# Minibinder substitutions against an Actinomycetota peroxiredoxin

The target is a peroxiredoxin from Actinomycetota.

Target sequence: MTSLAVIFASADLQRLYTGLSLLVSAAAEGRGARRLVTFGALRVLVDDGLERRALEPGATPDLSSKGRMIFARSLVELRDTAATLEHCRLQACSAAVQTTGVPSDEVARHLDGVTSTPRFLREVAGAQLVVV

Starting binder: NETLKRDDAEFERLQRNYGHFRGKLEEMENDPNASKDHIERARRILRRHKRLMKEFREARKEEDVEEMRRLIRMFRRLVTKLAKIVYLYRKSQ

Folding the sequences together gives this model.
């Protein structure tokens, strides 16, 4: 069974949702080791106010007010679920942490720690790779 | 202690997940089309999750890192089972 790896390269909330949904769905289907490295999306994924951010009208201009409420709640649920699954790791890229300056305690509050690009590449060798 | 801080952060994430899955269970309980078997399995898992949170707090008071980590592994297995139940529920919608 091929594992899934998702790279979060964008701060766009709908792309983040898509990647998180793929991870949780893959885990629910029993797919192998799953790993996640965030590039460019780090500040958004570690935001304690992520639901509030997603409720802002400009964050998802294509959604109705009701759709935005459902989306915002689901986004937070998916992030928190993806970070606690037994066979899934949601990790920050060390370069992203260094460039954004996000404190390690903020990373730990929402993610499974930090990894590097060389380590990530070794750990996801042979995985199906998705970039969002 | 960095080890204790890391385990505290993970427990905090698990507490948030408990809240999320409580809400999802309530949604399923109010849906007449939801599988009663799935609802009952989710209830049992959430009761165990709640009991383990109490055990974690006791282990934390004693700074028993080995027990805290054992409980975290058990939590992760429970969250995975809950995620599968929710996935099946949504797929049936």
């Amino acid at each position: 069974m091929t594992s899934l790896a998702v790279i979060f390269a964008s701060a766009d909330l709908q792309r983040l949702y898509t990647g998180l949904s793929l991870l949780v769905s893959a885990a629910a289907e029993g797919r192998g080791a799953r790993r996640l490295v965030t590039f460019g999306a780090l500040r958004v994924l570690v935001d304690d106010g992520l639901e509030r951010r997603a409720l802002e009208p400009g964050a998802t201009p294509d959604l109705s007010s009701k759709g935005r409420m459902i989306f915002a709640r689901s986004l937070v649920e998916l992030r928190d679920t993806a970070a606690t699954l037994e066979h899934c790791r949601l990790q920050a890229c060390s370069a992203a942490v260094q460039t954004t300056g996000v404190p390690s305690d903020e990373v730990a509050r929402h993610l499974d720690g930090v990894t590097s690009t060389p380590r990530f590449l070794r750990e996801v060798a042979g995985a199906q790779l998705v970039v969002v | 202690n960095e080890t204790l801080k890391r385990d505290d952060a993970e427990f905090e994430r698990l507490q948030r997940n408990y809240g999320h899955f409580r809400g999802k269970l309530e949604e399923m309980e109010n849906d007449p089309n939801a599988s009663k078997d799935h609802i009952e399995r989710a209830r049992r898992i959430l009761r165990r999750h709640k009991r383990l949170m109490k055990e974690f707090r006791e282990a934390r008071k004693e700074e028993d890192v080995e027990e805290m980590r054992r409980l975290i592994r058990m939590f992760r297995r429970l969250v995975t089972k809950l995620a599968k139940i929710v996935y099946l529920y949504r797929k049936s919608q």

All structures and effects on binding described here are computed predictions, with no experiment to confirm them.

1. L14→P + Y87→M ranks far lower than the starting binder. Originally, L14 in the binder's first helix rests against target T84, while Y87 in its third helix lies against target S25 and E29 and hydrogen-bonds to the latter. The mutant cannot be placed reliably on the target. Proline tends to break helices and methionine lacks tyrosine's hydroxyl, so either could be responsible.

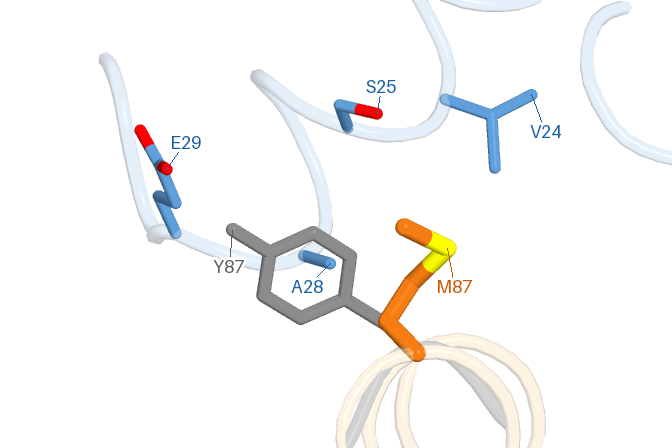
Y87→M overlaid on the earlier design's pose, with the old side chain in gray, the new one in orange and target V24, S25, A28 and E29 in blue. Only one of the repeated predictions is pictured each time, with dashes for its possible hydrogen bonds; only those that persist from model to model count as bonds in the text.

2. R13→E also ranks far below the start. Binder R13 hydrogen-bonds to the backbone of target A108 and L111, touches R109 and H110, and forms a salt bridge with D112. Glutamate cannot donate those bonds and would bring negative charge toward target D112, which probably explains why no dependable complex is predicted.

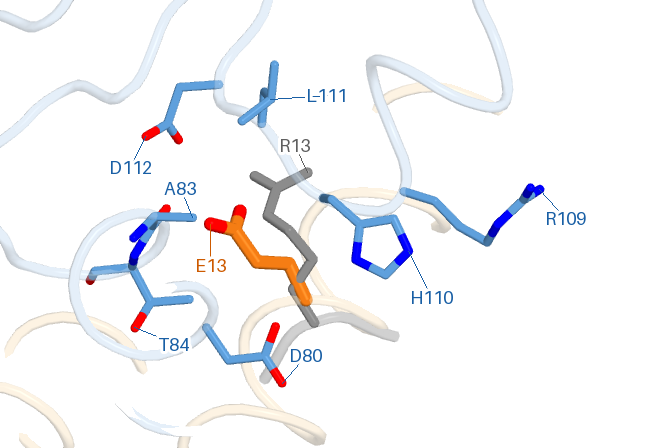
R13→E overlaid on the earlier pose, near target R109, H110, L111 and D112.

3. With R77→K + T80→D, the ranking is much lower. In the start, binder R77 leans on target E86 and binder T80 hydrogen-bonds to that residue's backbone. The mutant's placement is uncertain. Lysine keeps the positive charge, whereas aspartate puts an acid beside an acid and seems the likelier problem, though neither is tested alone.

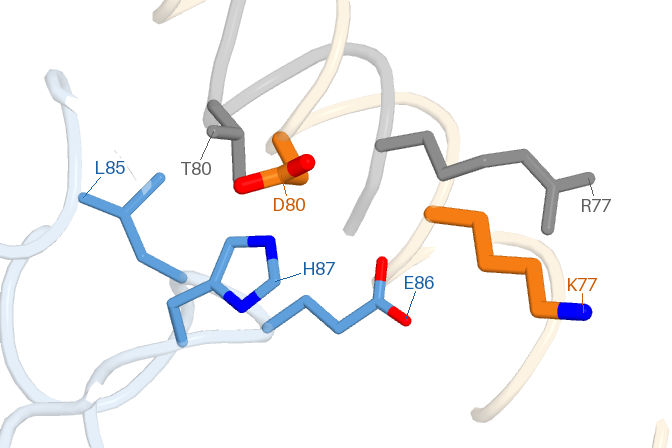
R77→K + T80→D beside target L85, E86 and H87.

4. T80→V ranks far lower too. Valine is about the size of threonine but has a methyl in place of the hydroxyl, and the model finds no convincing fit for this mutant. That suggests the hydrogen bond to the backbone of target E86 matters, and that shape alone is insufficient.

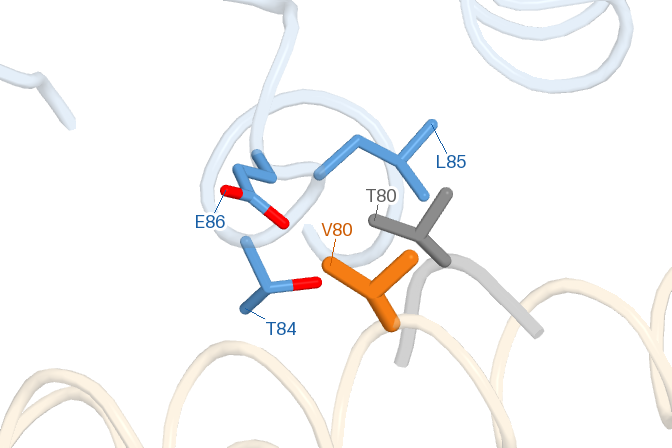
T80→V with target T84, L85 and E86.

5. R76→L lowers the ranking sharply. Binder R76 hydrogen-bonds to the backbone of target A83 and L85, lies against T84 and E86, and pairs with the charge of D112. Leucine can supply none of the polar interactions, a likely reason the mutant has no well-defined position on the target.

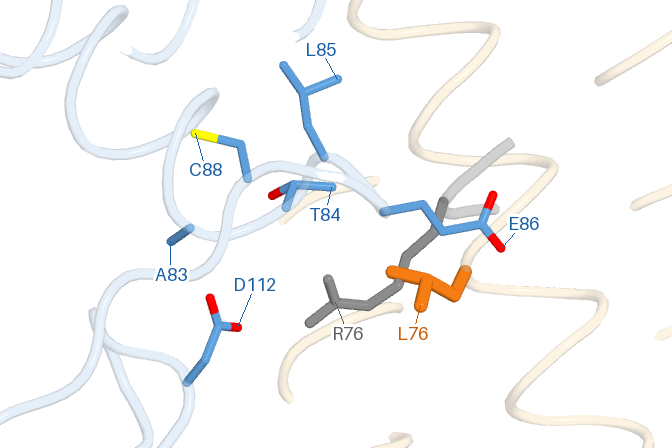
R76→L among target A83, T84, L85, E86 and D112.

6. E10→R + R41→E ranks higher and replaces the start as the running best. Binder E10 sits near the like charge of target D112, whereas the new arginine only grazes target A108. Position 41, in the binder's second helix, has no lasting target contact in either form. Elsewhere, binder A9 gains contact with target R109, and binder R13 settles against target D80 and A83 but loses its salt bridge. Binder L14 loosens from target T84, and binder N17 loses a hydrogen bond to target T81. Relief of repulsion is a plausible explanation, although the two substitutions cannot be separated.

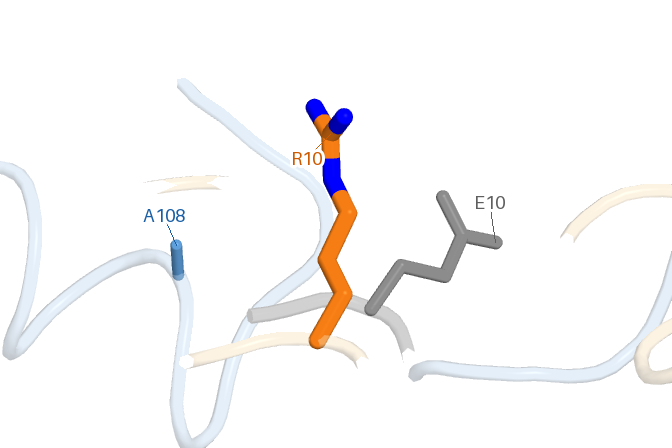
E10→R beside target A108.

7. L14→H + Y87→Q ranks far lower than the new running best. There, binder L14 only brushes target T84, while binder Y87 covers target S25, A28 and E29 and hydrogen-bonds to E29. No reliable arrangement emerges for the mutant. Losing the aromatic ring may be the larger cost, but both mutants that replace Y87 also replace L14.

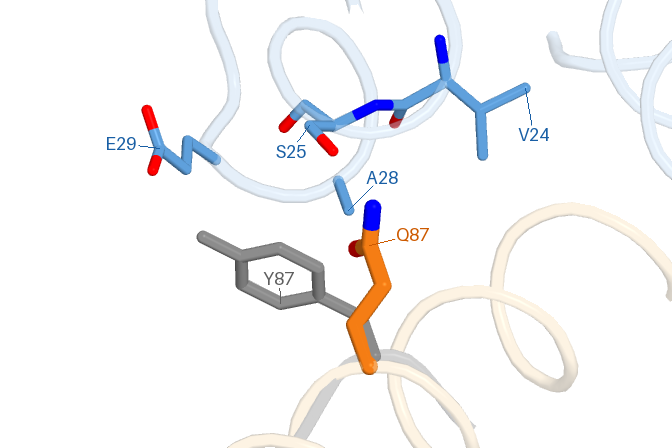
Y87→Q overlaid on the earlier pose, with target V24, S25, A28 and E29.

8. For R76→V, the ranking is again much lower. A short nonpolar side chain cannot reproduce arginine's bonds to the backbone of target A83 and T84 or its salt bridge with target D112, and the predicted complex is uncertain. As with leucine, hydrophobic contact appears to be a poor substitute here.

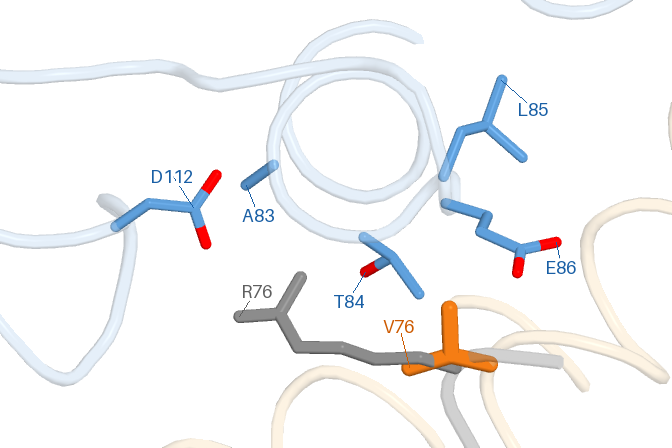
R76→V with target A83, T84, L85, E86 and D112.

9. H20→Y + T80→H ranks far below the running best. Binder H20 lies against target E77 and D80 and hydrogen-bonds to D80, while binder T80 bonds to the backbone of target E86. The mutant has no trustworthy placement. Both replacements are bulkier and may disrupt these close polar contacts, but their separate effects are unknown.

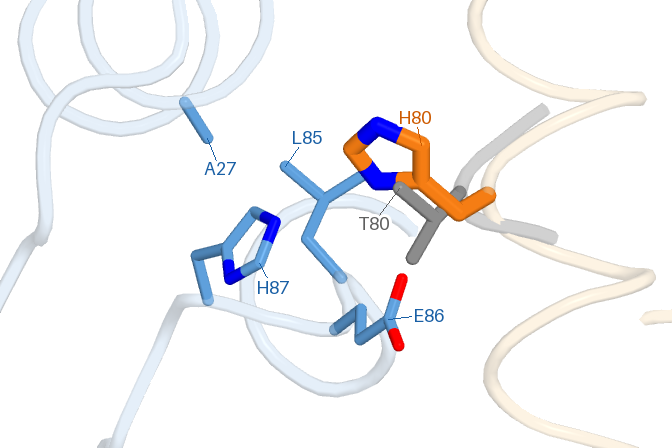
T80→H near target A27, L85, E86 and H87.

10. V79→L ranks much lower. Both side chains rest on target T84. Binder R13 regains its salt bridge with target D112, while binder R76 loses its hydrogen bond to the backbone of target A83. The larger leucine may disturb nearby R76, though these modest changes do not fully explain so large a drop.

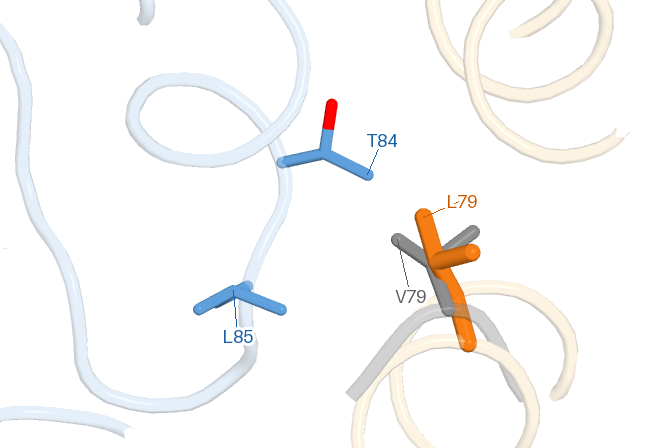
V79→L beside target T84 and L85.

11. R13→S + R76→Y comes out far lower in the ranking. In the running best, binder R13 hydrogen-bonds to target T84 and the backbone of A83, A108 and L111, while binder R76 engages target A83, T84 and D112. The model cannot settle on a complex without them, consistent with the single substitutions at each position.

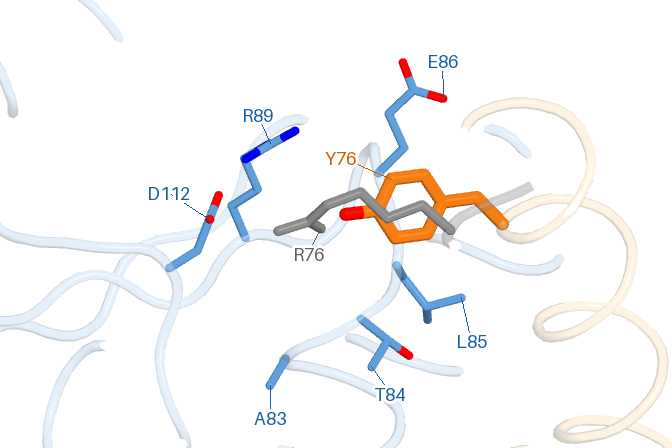
R76→Y among target A83, T84, L85, E86, R89 and D112.

12. R77→A ranks lower. Arginine lies against target E86, which alanine hardly reaches. The loss of packing, and perhaps of positive charge near an acid, probably accounts for the decline. It is milder than the drops at binder positions 13 and 76, suggesting a supporting role for R77.

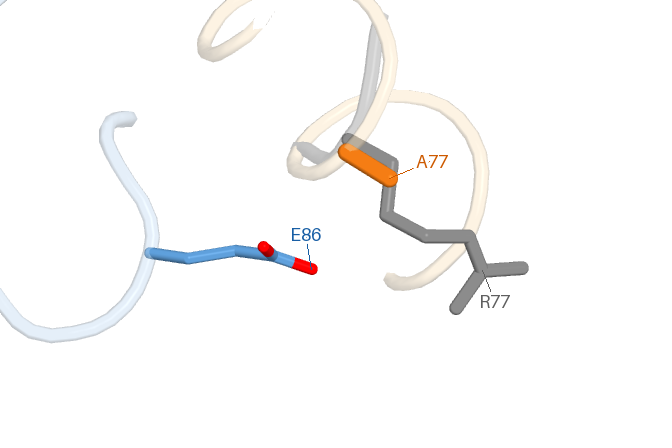
R77→A beside target E86.

13. R6→L + D7→L ranks higher, and both substitutions are carried forward. Binder position 6 only skims target S104 and A108 before and after, and position 7 makes no persistent contact. The one new feature is that binder R16 approaches the like charge of target R79, so the contacts do not explain the gain. Leucine favors helices and might stabilize this end of the binder.

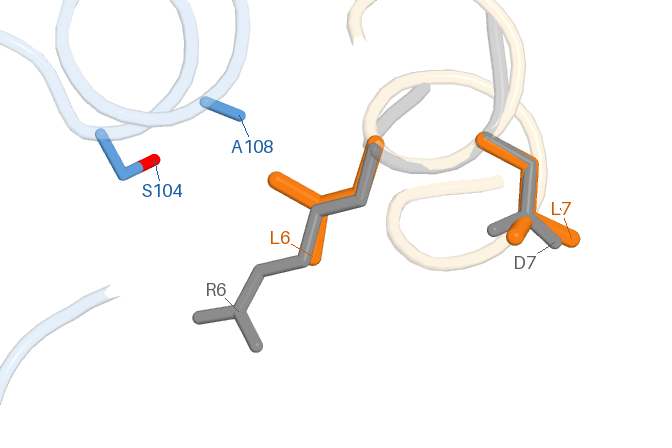
R6→L + D7→L with target S104 and A108.

14. R10→K + N17→Q ranks far lower than this running best. Lysine forms a salt bridge with target D112, which binder R10 scarcely touches. Glutamine keeps asparagine's hydrogen bonds to target T84 and the backbone of D80, and adds packing against D80, while binder R16 loses its own packing there. The longer amide may crowd R16, but the contacts give no clear cause.

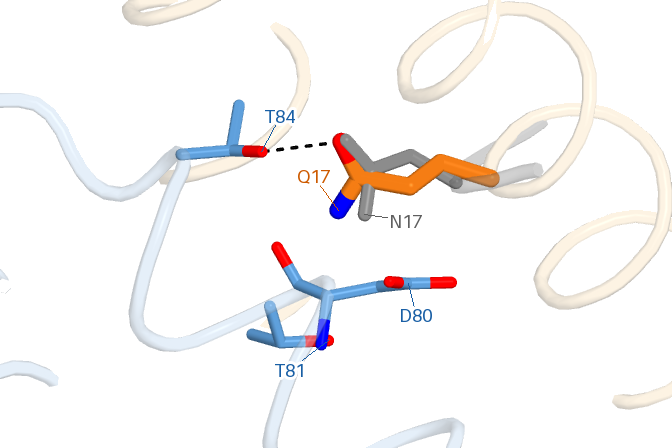
N17→Q near target D80, T81 and T84.

15. With R13→Y + N17→K, the ranking is far lower. Binder R13 and N17 both hydrogen-bond to target T84 and to the target backbone, and without them the binder's position is unresolved. Tyrosine lacks arginine's multiple donors and lysine lacks asparagine's compact amide, so either may break up this network.

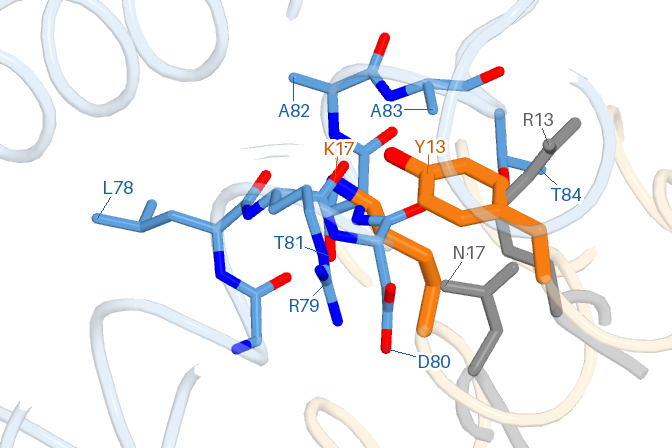
R13→Y + N17→K overlaid on the earlier pose, along target E77 through T84.

16. K24→D ranks higher and becomes the running best. A salt bridge with target E77 gives way to two neighboring negative charges, which would normally be unfavorable. Binder H20 gains contact with target V76, and binder R16 loses a hydrogen bond to target H110. A small shift of the helix might compensate, but the contacts leave the gain largely unexplained.

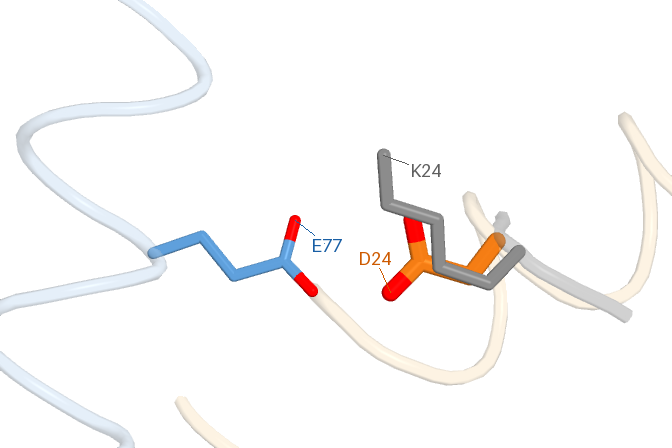
K24→D beside target E77.

The best design overall carries R6→L + D7→L + E10→R + K24→D + R41→E. It ranks far higher than the start, and its interface is predicted with confidence.

Final binder: NETLKLLDARFERLQRNYGHFRGDLEEMENDPNASKDHIEEARRILRRHKRLMKEFREARKEEDVEEMRRLIRMFRRLVTKLAKIVYLYRKSQ

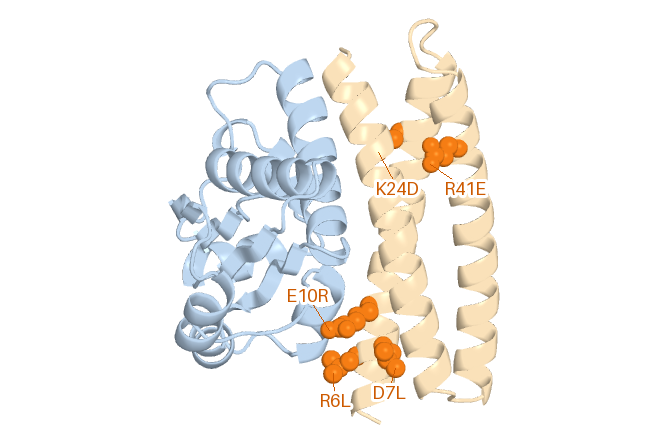
The final complex, with the target in pale blue, the binder in pale orange and side chains that differ from the start as orange spheres.

The predictions favor a binder that uses its first and third helices to present hydrogen-bond donors to the target's exposed backbone, around A83 to E86 and at A108 and L111. The clearest requirements are arginines at binder positions 13 and 76, the latter also pairing with target D112, and a small hydroxyl-bearing threonine at 80. At binder position 79, valine is preferred to leucine against target T84, and binder R77 adds support at target E86. The best design also keeps a short amide at 17, histidine at 20 and tyrosine at 87, although evidence for these comes only from paired substitutions.

At the edges, the predictions favor leucines at binder positions 6 and 7 together, arginine at 10 together with glutamate at 41, and aspartate over lysine at 24. In the final model, binder L6 rests on target S104, and binder R10, E12 and R16 form salt bridges with target D112, R109 and D80, respectively. The changes to avoid are an acid at binder position 13, nonpolar replacements at 76 or 80, extra bulk at 79 and, probably, proline within the first helix. An added salt bridge does not by itself signal better predicted binding to this target.